# Reshaping a nanobody against zebrafish Nectin 1b

The surface this nanobody covers, on the Ig-like V-type domain of zebrafish Nectin 1b, is part sheet and part loop. The target's strands offer polar serine, glutamine and asparagine side chains alongside greasy leucine, isoleucine and valine. Its loops add a lysine, a phenylalanine and a proline.

Target sequence: GDTVELKCLFINGKPPVKISQVTWQKLINGTKQNVAIANPALGVSVLTPFKDRVSFKHPAVRQRTPSSLEDTTIVFSSLRLSDEAAYICEYTTFPAGNRENMVNLT

Starting nanobody: QLQLVESGGGLVQAGGSMRLSCAASGSIYTYSGGWHRQAPGKQRELVAAIEGDGKYYDDSVKGRFTISRDNTKNTVYLQMNSLKVEDTAVYYCARKVYYDGYSYDYWGQGTQVTVSS

Here is the predicted structure of the unmutated complex.
Amino acid sequence: GDTVELKCLFINGKPPVKISQVTWQKLINGTKQNVAIANPALGVSVLTPFKDRVSFKHPAVRQRTPSSLEDTTIVFSSLRLSDEAAYICEYTTFPAGNRENMVNLT
Amino acid sequence: QLQLVESGGGLVQAGGSMRLSCAASGSIYTYSGGWHRQAPGKQRELVAAIEGDGKYYDDSVKGRFTISRDNTKNTVYLQMNSLKVEDTAVYYCARKVYYDGYSYDYWGQGTQVTVSS
Repeated sequence: GDTVELKCLFINGKPPVKISQVTWQKLINGTKQNVAIANPALGVSVLTPFKDRVSFKHPAVRQRTPSSLEDTTIVFSSLRLSDEAAYICEYTTFPAGNRENMVNLT
Repeated sequence: QLQLVESGGGLVQAGGSMRLSCAASGSIYTYSGGWHRQAPGKQRELVAAIEGDGKYYDDSVKGRFTISRDNTKNTVYLQMNSLKVEDTAVYYCARKVYYDGYSYDYWGQGTQVTVSS
């Protein structure tokens, strides 16, 4: 069936910043719901109700290297109308800080 | 539940050395650790951090302080060399645990480091 990608690219500088974790979240009426998480120390997880329908595009994300988190694009399969929303990919950086991008699924 | 026990603080003369320890009691392994400090009248600031193989040092301590970890003892260390009066502060150990996409921060009670001229 049809699939949709939600792109999330972290543009690193020099010297590069280490990414500790990437968290994908769905915005529902101003409230954030976790969708998927990539953390090199812990691996990846996709949370219910997105389990089995959402995956990280790049297998390298599962390789547990910080550089693999510069592209944490996710793929939706079996789209539903209820999936239409704003999504946030949040980068947690080491030793502190975060950045986020918002991507609309329409 | 993670609890942190800090040790090693006290009084030292400028130019001296001191090692701080932060032992985590309990069975939960932590992946990251760090030291913050707070001087009187100032905000708490990050001094050093360790996560996996990565290390960070504030510019004011780079070259003088070394952070390290002993995973068998679940302990994070801060070796402080060439101490300056400006290093006087309460030093707080912080440890971060990740669970199911969430992070939880644990803090020690703080240990006083006083550097005399």

Nothing here was measured: structures and effects on binding are all a model's predictions. Each round makes substitutions in the parent, the best design so far. Numbering runs sequentially along each chain rather than following an antibody scheme, and CDR1 to CDR3 are the nanobody's binding loops.

## Round 1: Glu51 to Asp, Gly101 to Arg

In CDR2, Glu51 hydrogen bonds to the target's Lys18 and Ser20 and rests against its Phe94. In CDR3, Gly101 makes a backbone hydrogen bond to target Gln21. Replacing both brings a predicted loss. The model cannot place the variant reliably, and either substitution could be responsible.

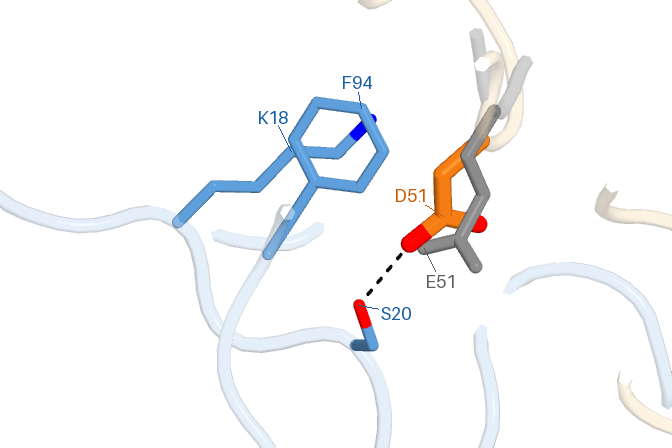
Glu51 to Asp, with the old side chain gray, the new one orange, and target Lys18, Ser20 and Phe94 blue. In every panel, a dashed line is a polar contact in that particular model; the discussion ignores those that don't recur across predictions.

## Round 2: Glu51 to Phe

This time Glu51 alone changes, putting an aromatic ring where it met target Lys18, Ser20 and Phe94. The variant is inferior by the score, and its position is uncertain. Phenylalanine's side chain cannot replace glutamate's hydrogen bonding, which probably matters here.

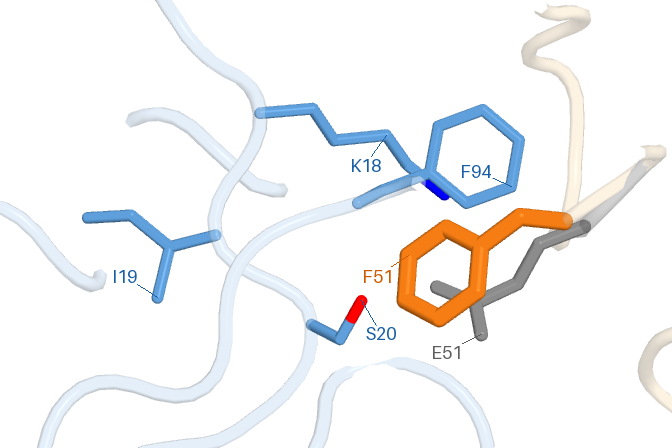
Glu51 to Phe, overlaid on the parent's pose, near target Lys18, Ser20 and Phe94.

## Round 3: Asp100 to Ser

Asp100 in CDR3 only grazes target Ile37 and Leu47. With serine, the score is essentially unchanged, and the parent stays. The new residue finds no lasting contact, so one marginal side chain seems to replace another.

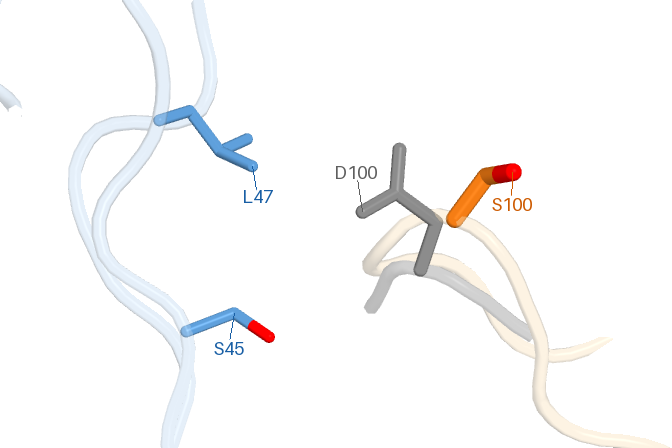
Asp100 to Ser beside target Ser45 and Leu47.

## Round 4: Glu51 to Asp, Gly54 to Ile, Tyr56 to Arg

All three CDR2 residues meet target Phe94, Gly54 only faintly, and Tyr56 also covers target Pro95. The result is a predicted loss, with no dependable binding geometry. Disturbing so much around one ring may be costly, but the effects cannot be separated.

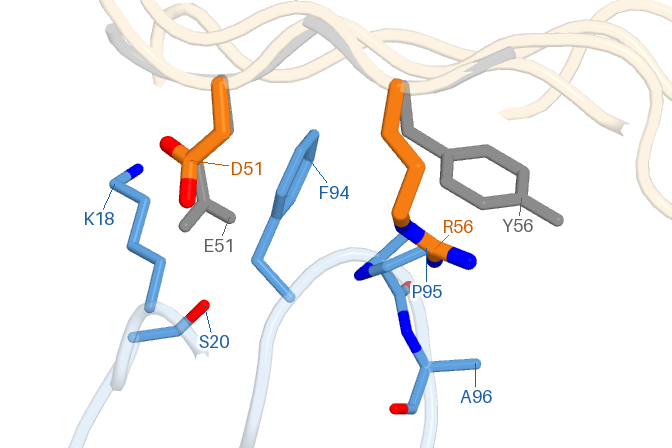
Glu51 to Asp and Tyr56 to Arg, overlaid on the parent's pose, with target Lys18, Phe94 and Pro95.

## Round 5: Gly54 to Ser, Asp100 to Leu, Tyr102 to Ser

Gly54 and Asp100 hardly engage the target, while Tyr102 leans on its Asn34. This combination is superior by the score and becomes the parent.

Ser54 hydrogen bonds to target Lys18 and touches Phe94. Leu100 makes a backbone hydrogen bond to target Asn34, while Ser102 only skims the surface. The new bonds plausibly outweigh the lost tyrosine contact, though no single substitution can take the credit.

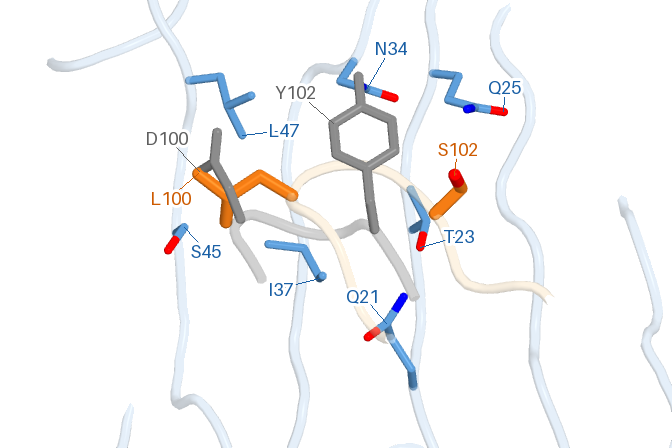
Tyr102 to Ser and Asp100 to Leu among target Gln21, Asn34, Ile37 and Leu47.

## Round 6: Tyr31 to Leu, Ile50 to Glu

Tyr31 in CDR1 hydrogen bonds to target Asn39 and contacts Ala41; Ile50 brushes target Phe94. The variant ties with the parent and is set aside. Leu31 meets target Leu42 instead, perhaps an even trade, and Glu50 remains peripheral.

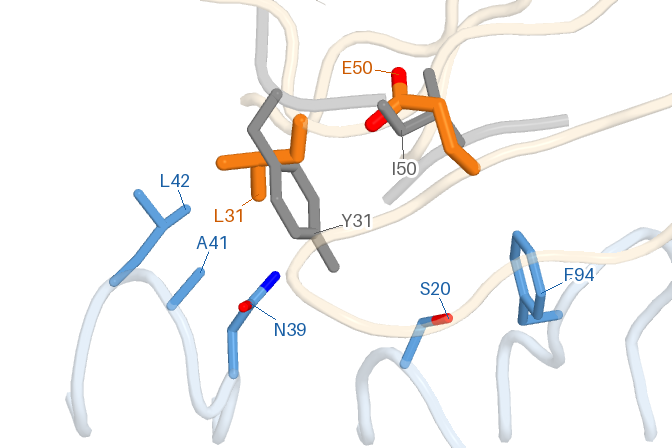
Tyr31 to Leu and Ile50 to Glu with target Asn39, Ala41, Leu42 and Phe94.

## Round 7: Ile50 to Val, Lys55 to His, Leu100 to Asn

Ile50 and Lys55 scarcely reach target Phe94, and Leu100 has its backbone bond to target Asn34. The prediction holds level, so the parent remains. Asn100 keeps that bond, which apparently does not require leucine, and Gly101 regains one to target Gln21.

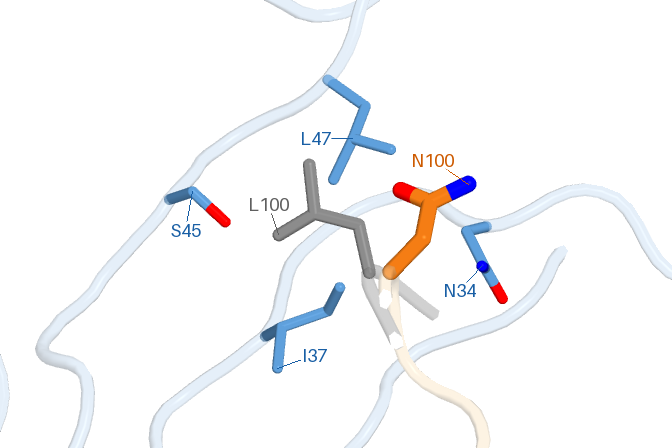
Leu100 to Asn near target Asn34, Ile37, Ser45 and Leu47.

## Round 8: Ser54 to Lys

Ser54 sits against target Lys18 and Phe94, hydrogen bonding to the former. Lysine here causes a large predicted loss. No trustworthy pose emerges, but a long, positive side chain beside the target's own lysine would likely be repelled or crowded.

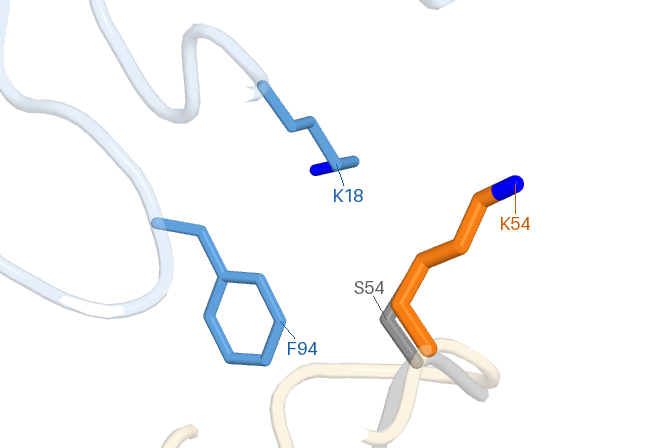
Ser54 to Lys beside target Lys18 and Phe94.

## Round 9: Ala49 to Thr

Ala49 in CDR2 lies against target Phe94. By the score, threonine is inferior, and the binding geometry is unresolved. Its branched side chain may be too big for a space that suits a methyl group.

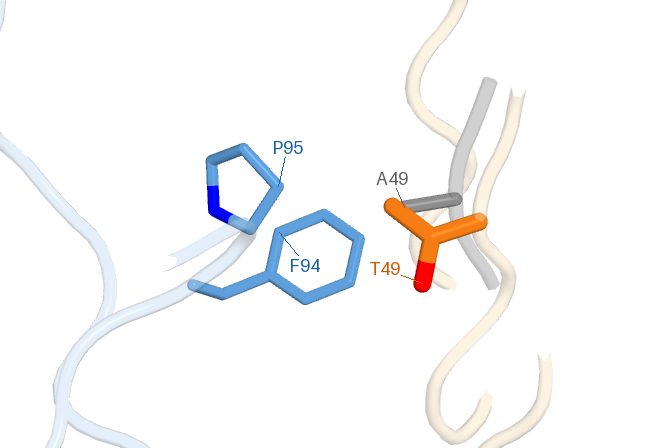
Ala49 to Thr next to target Phe94 and Pro95.

## Round 10: Lys96 to Ser, Tyr98 to Met

In CDR3, Lys96 hydrogen bonds to the target backbone at Thr93 and Pro95, while Tyr98 presses on target Gln21 and Leu42. A large predicted loss follows, without a reliable pose. Losing lysine's reach, tyrosine's broad ring or both could account for it.

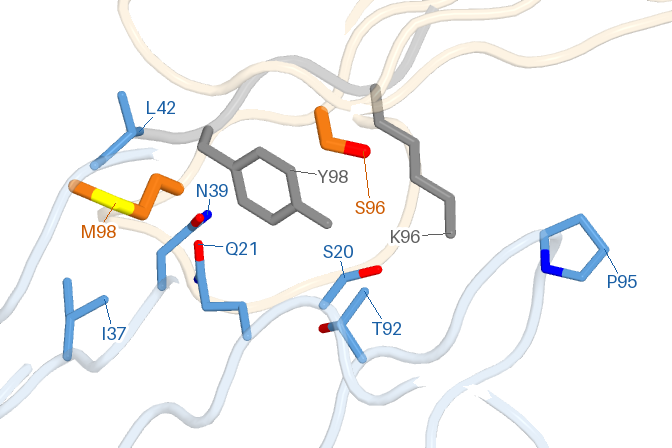
Tyr98 to Met and Lys96 to Ser with target Gln21, Leu42, Thr92 and Pro95.

## Round 11: Glu51 to Asp, Tyr98 to Gly

In this parent, Glu51 forms a salt bridge with target Lys18, and Tyr98 spans target Gln21 and Leu42. The variant is far inferior by the score and cannot be placed with confidence. Glycine probably leaves a gap, though the shorter acid may contribute.

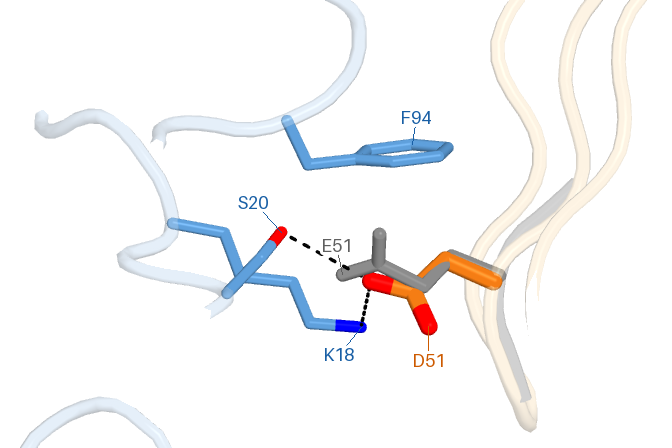
Glu51 to Asp facing target Lys18, Ser20 and Phe94.

## Round 12: Glu51 to Asn, Gly101 to Leu

Glu51 pairs with target Lys18, and Gly101 now has a backbone hydrogen bond to target Gln25. The predicted loss is large, and the pose is uncertain. Neutral asparagine cannot form a salt bridge, a plausible cause, but leucine's share is unknown.

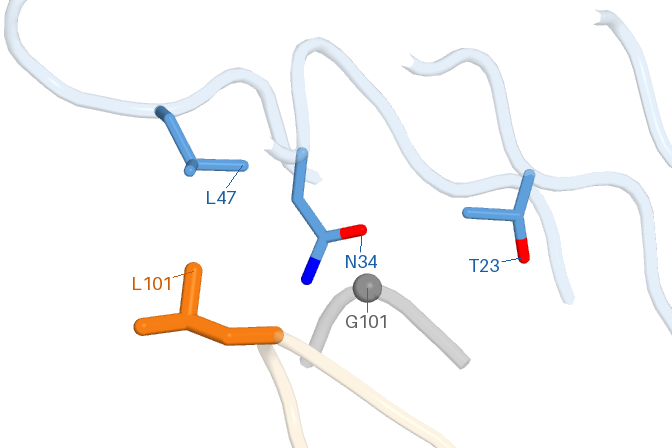
Gly101 to Leu near target Thr23, Asn34 and Leu47.

## Round 13: Tyr31 to Leu, Tyr98 to Asn

Tyr31 contacts target Asn39 and Ala41, and Tyr98 covers target Gln21 and Leu42. Removing both rings gives a predicted loss. Leu31 makes only glancing contacts, while Asn98 hydrogen bonds to target Gln21. Since Leu31 was tolerated in round 6, lost packing at position 98 is the likelier cause.

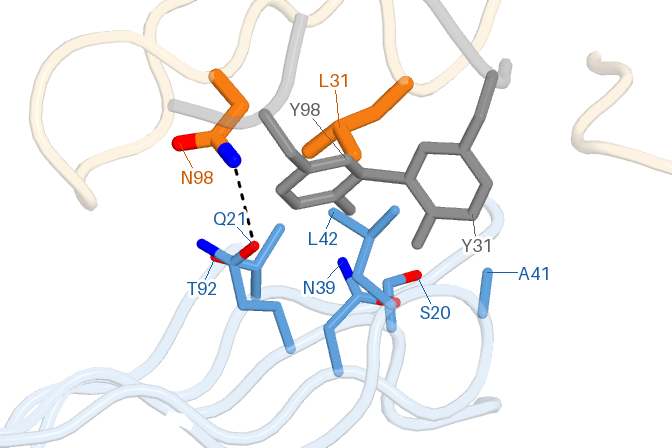
Tyr98 to Asn and Tyr31 to Leu with target Gln21, Asn39, Ala41 and Leu42.

## Round 14: Gly101 to Glu

Gly101, with its backbone bond to target Gln25, receives an acidic side chain. The variant is far superior by the score and takes over as parent.

The backbone bonds rearrange: Glu101 now bonds to target Asn34, and Leu100 switches to target Ser45. Tyr98 trades target Leu42 for Thr92, while the binder's Thr30 picks up that leucine. CDR3 seems better seated, although the contacts do not explain why glutamate encourages this.

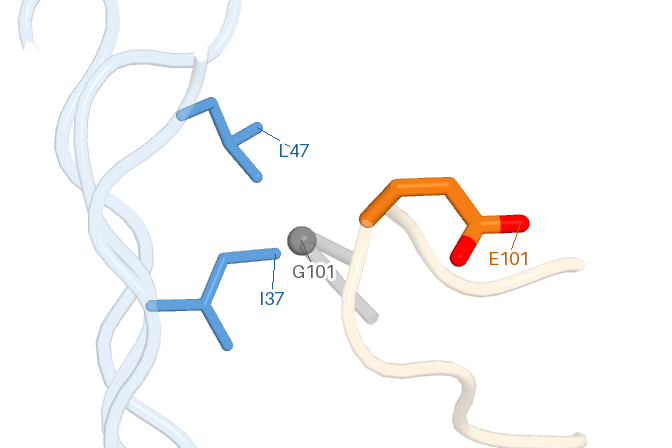
Gly101 to Glu near target Ile37 and Leu47, with the old binder overlaid on the new pose.

## Round 15: Ser54 to Asp, Tyr99 to Thr

Ser54 hydrogen bonds to target Lys18, whereas Tyr99 lightly brushes target Ile37 and Leu42. The pair yields a predicted gain and is carried forward.

Asp54 forms a salt bridge with that lysine, and Thr99 stays marginal. The binder's Ser102 gains a hydrogen bond to target Asn34, and Tyr98 and Leu100 extend their packing, though Glu51 loses a backbone bond. Charge pairing is an appealing explanation, but Thr99 may also help CDR3 settle.

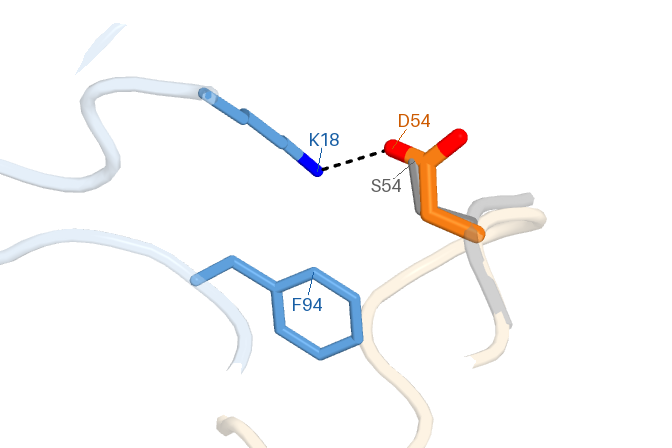
Ser54 to Asp beside target Lys18 and Phe94.

## Round 16: Tyr56 to Phe

Tyr56 lies across target Phe94 and Pro95. Removing its hydroxyl leaves the score about even, and the parent is kept. Phe56 preserves both contacts, suggesting that the ring does the work, although Ser102 loses its bond to target Asn34.

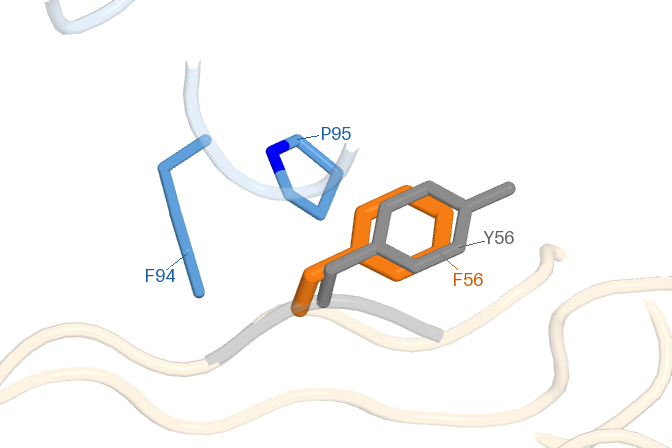
Tyr56 to Phe against target Phe94 and Pro95.

## Round 17: Asp54 to Tyr, Leu100 to Ser, Ser102 to Trp

Asp54 pairs with target Lys18, Leu100 nestles against target Leu42, Val44 and Ser45, and Ser102 bonds to target Asn34. Together the substitutions are inferior by the score. Tyr54 packs without a salt bridge, Ser100 retains only the backbone bond, and Trp102 makes little contact. Each change could contribute.

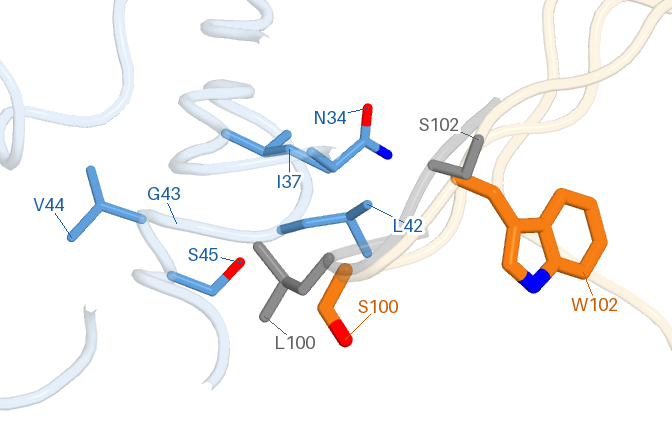
Leu100 to Ser and Ser102 to Trp with target Asn34, Leu42, Val44 and Ser45.

## Round 18: Glu51 to Asp, Asp54 to Ser

Both of the parent's acids form salt bridges with target Lys18. Changing them produces a predicted loss. Asp51 still reaches target Lys18, Ser20 and Phe94, but Ser54 keeps only the phenylalanine contact. That points toward the missing bridge at position 54, without isolating it.

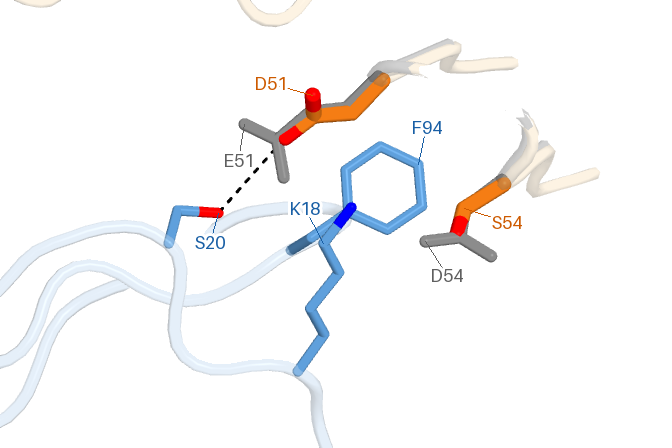
Glu51 to Asp and Asp54 to Ser around target Lys18, Ser20 and Phe94.

## Round 19: Leu100 to Tyr, Glu101 to Met

Leu100 lies along target Leu42, Val44 and Ser45, while Glu101 bonds to target Asn34 and touches Leu47. This variant comes out far inferior by the score. Tyr100 shifts to target Leu47 and loses the Ser45 backbone bond. Met101 keeps its bond to target Asn34, but Ser102 does not. Tyrosine may fit leucine's site poorly, and the lost charge could also matter.

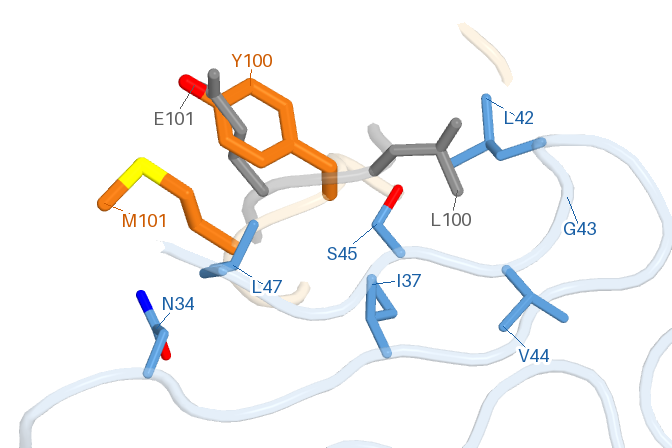
Leu100 to Tyr and Glu101 to Met with target Asn34, Leu42, Ser45 and Leu47.

## What this target wants from a binder

The best design is the round 15 variant, far superior to the start by the score and with a confidently predicted interface. It carries Gly54 to Asp, Tyr99 to Thr, Asp100 to Leu, Gly101 to Glu and Tyr102 to Ser.

Final nanobody: QLQLVESGGGLVQAGGSMRLSCAASGSIYTYSGGWHRQAPGKQRELVAAIEGDDKYYDDSVKGRFTISRDNTKNTVYLQMNSLKVEDTAVYYCARKVYTLESSYDYWGQGTQVTVSS

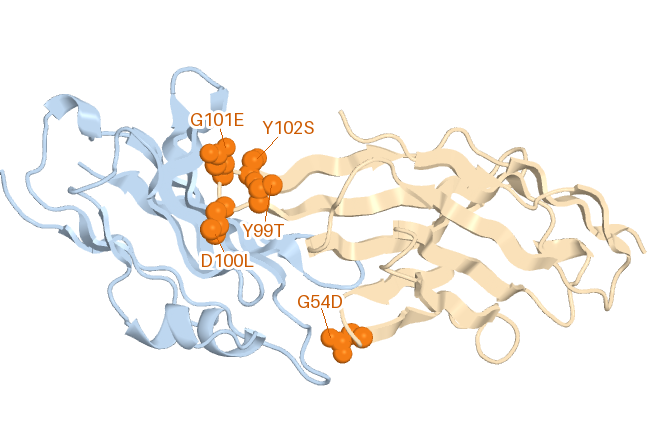
The final complex, with the target pale blue, the binder pale orange and side chains that differ from the start as orange spheres.

In CDR2, the predictions favor acids at positions 51 and 54 to pair with target Lys18. Around the target's Phe94 and Pro95, they favor a small residue at binder position 49 and an aromatic ring at 56.

In CDR3, they favor tyrosine at 98, leucine at 100 against target Leu42 and Val44, and glutamate at 101, with backbone bonds to target Ser45 and Asn34. A small polar residue suits 102. The case for Glu101 rests on a single substitution, while the other CDR3 preferences are inferred from combinations.

Binder positions 31, 50 and 55 appear more forgiving. The predictions argue against positive charge at 54, extra bulk at 49, removing the acid at 51 or stripping the ring from 98.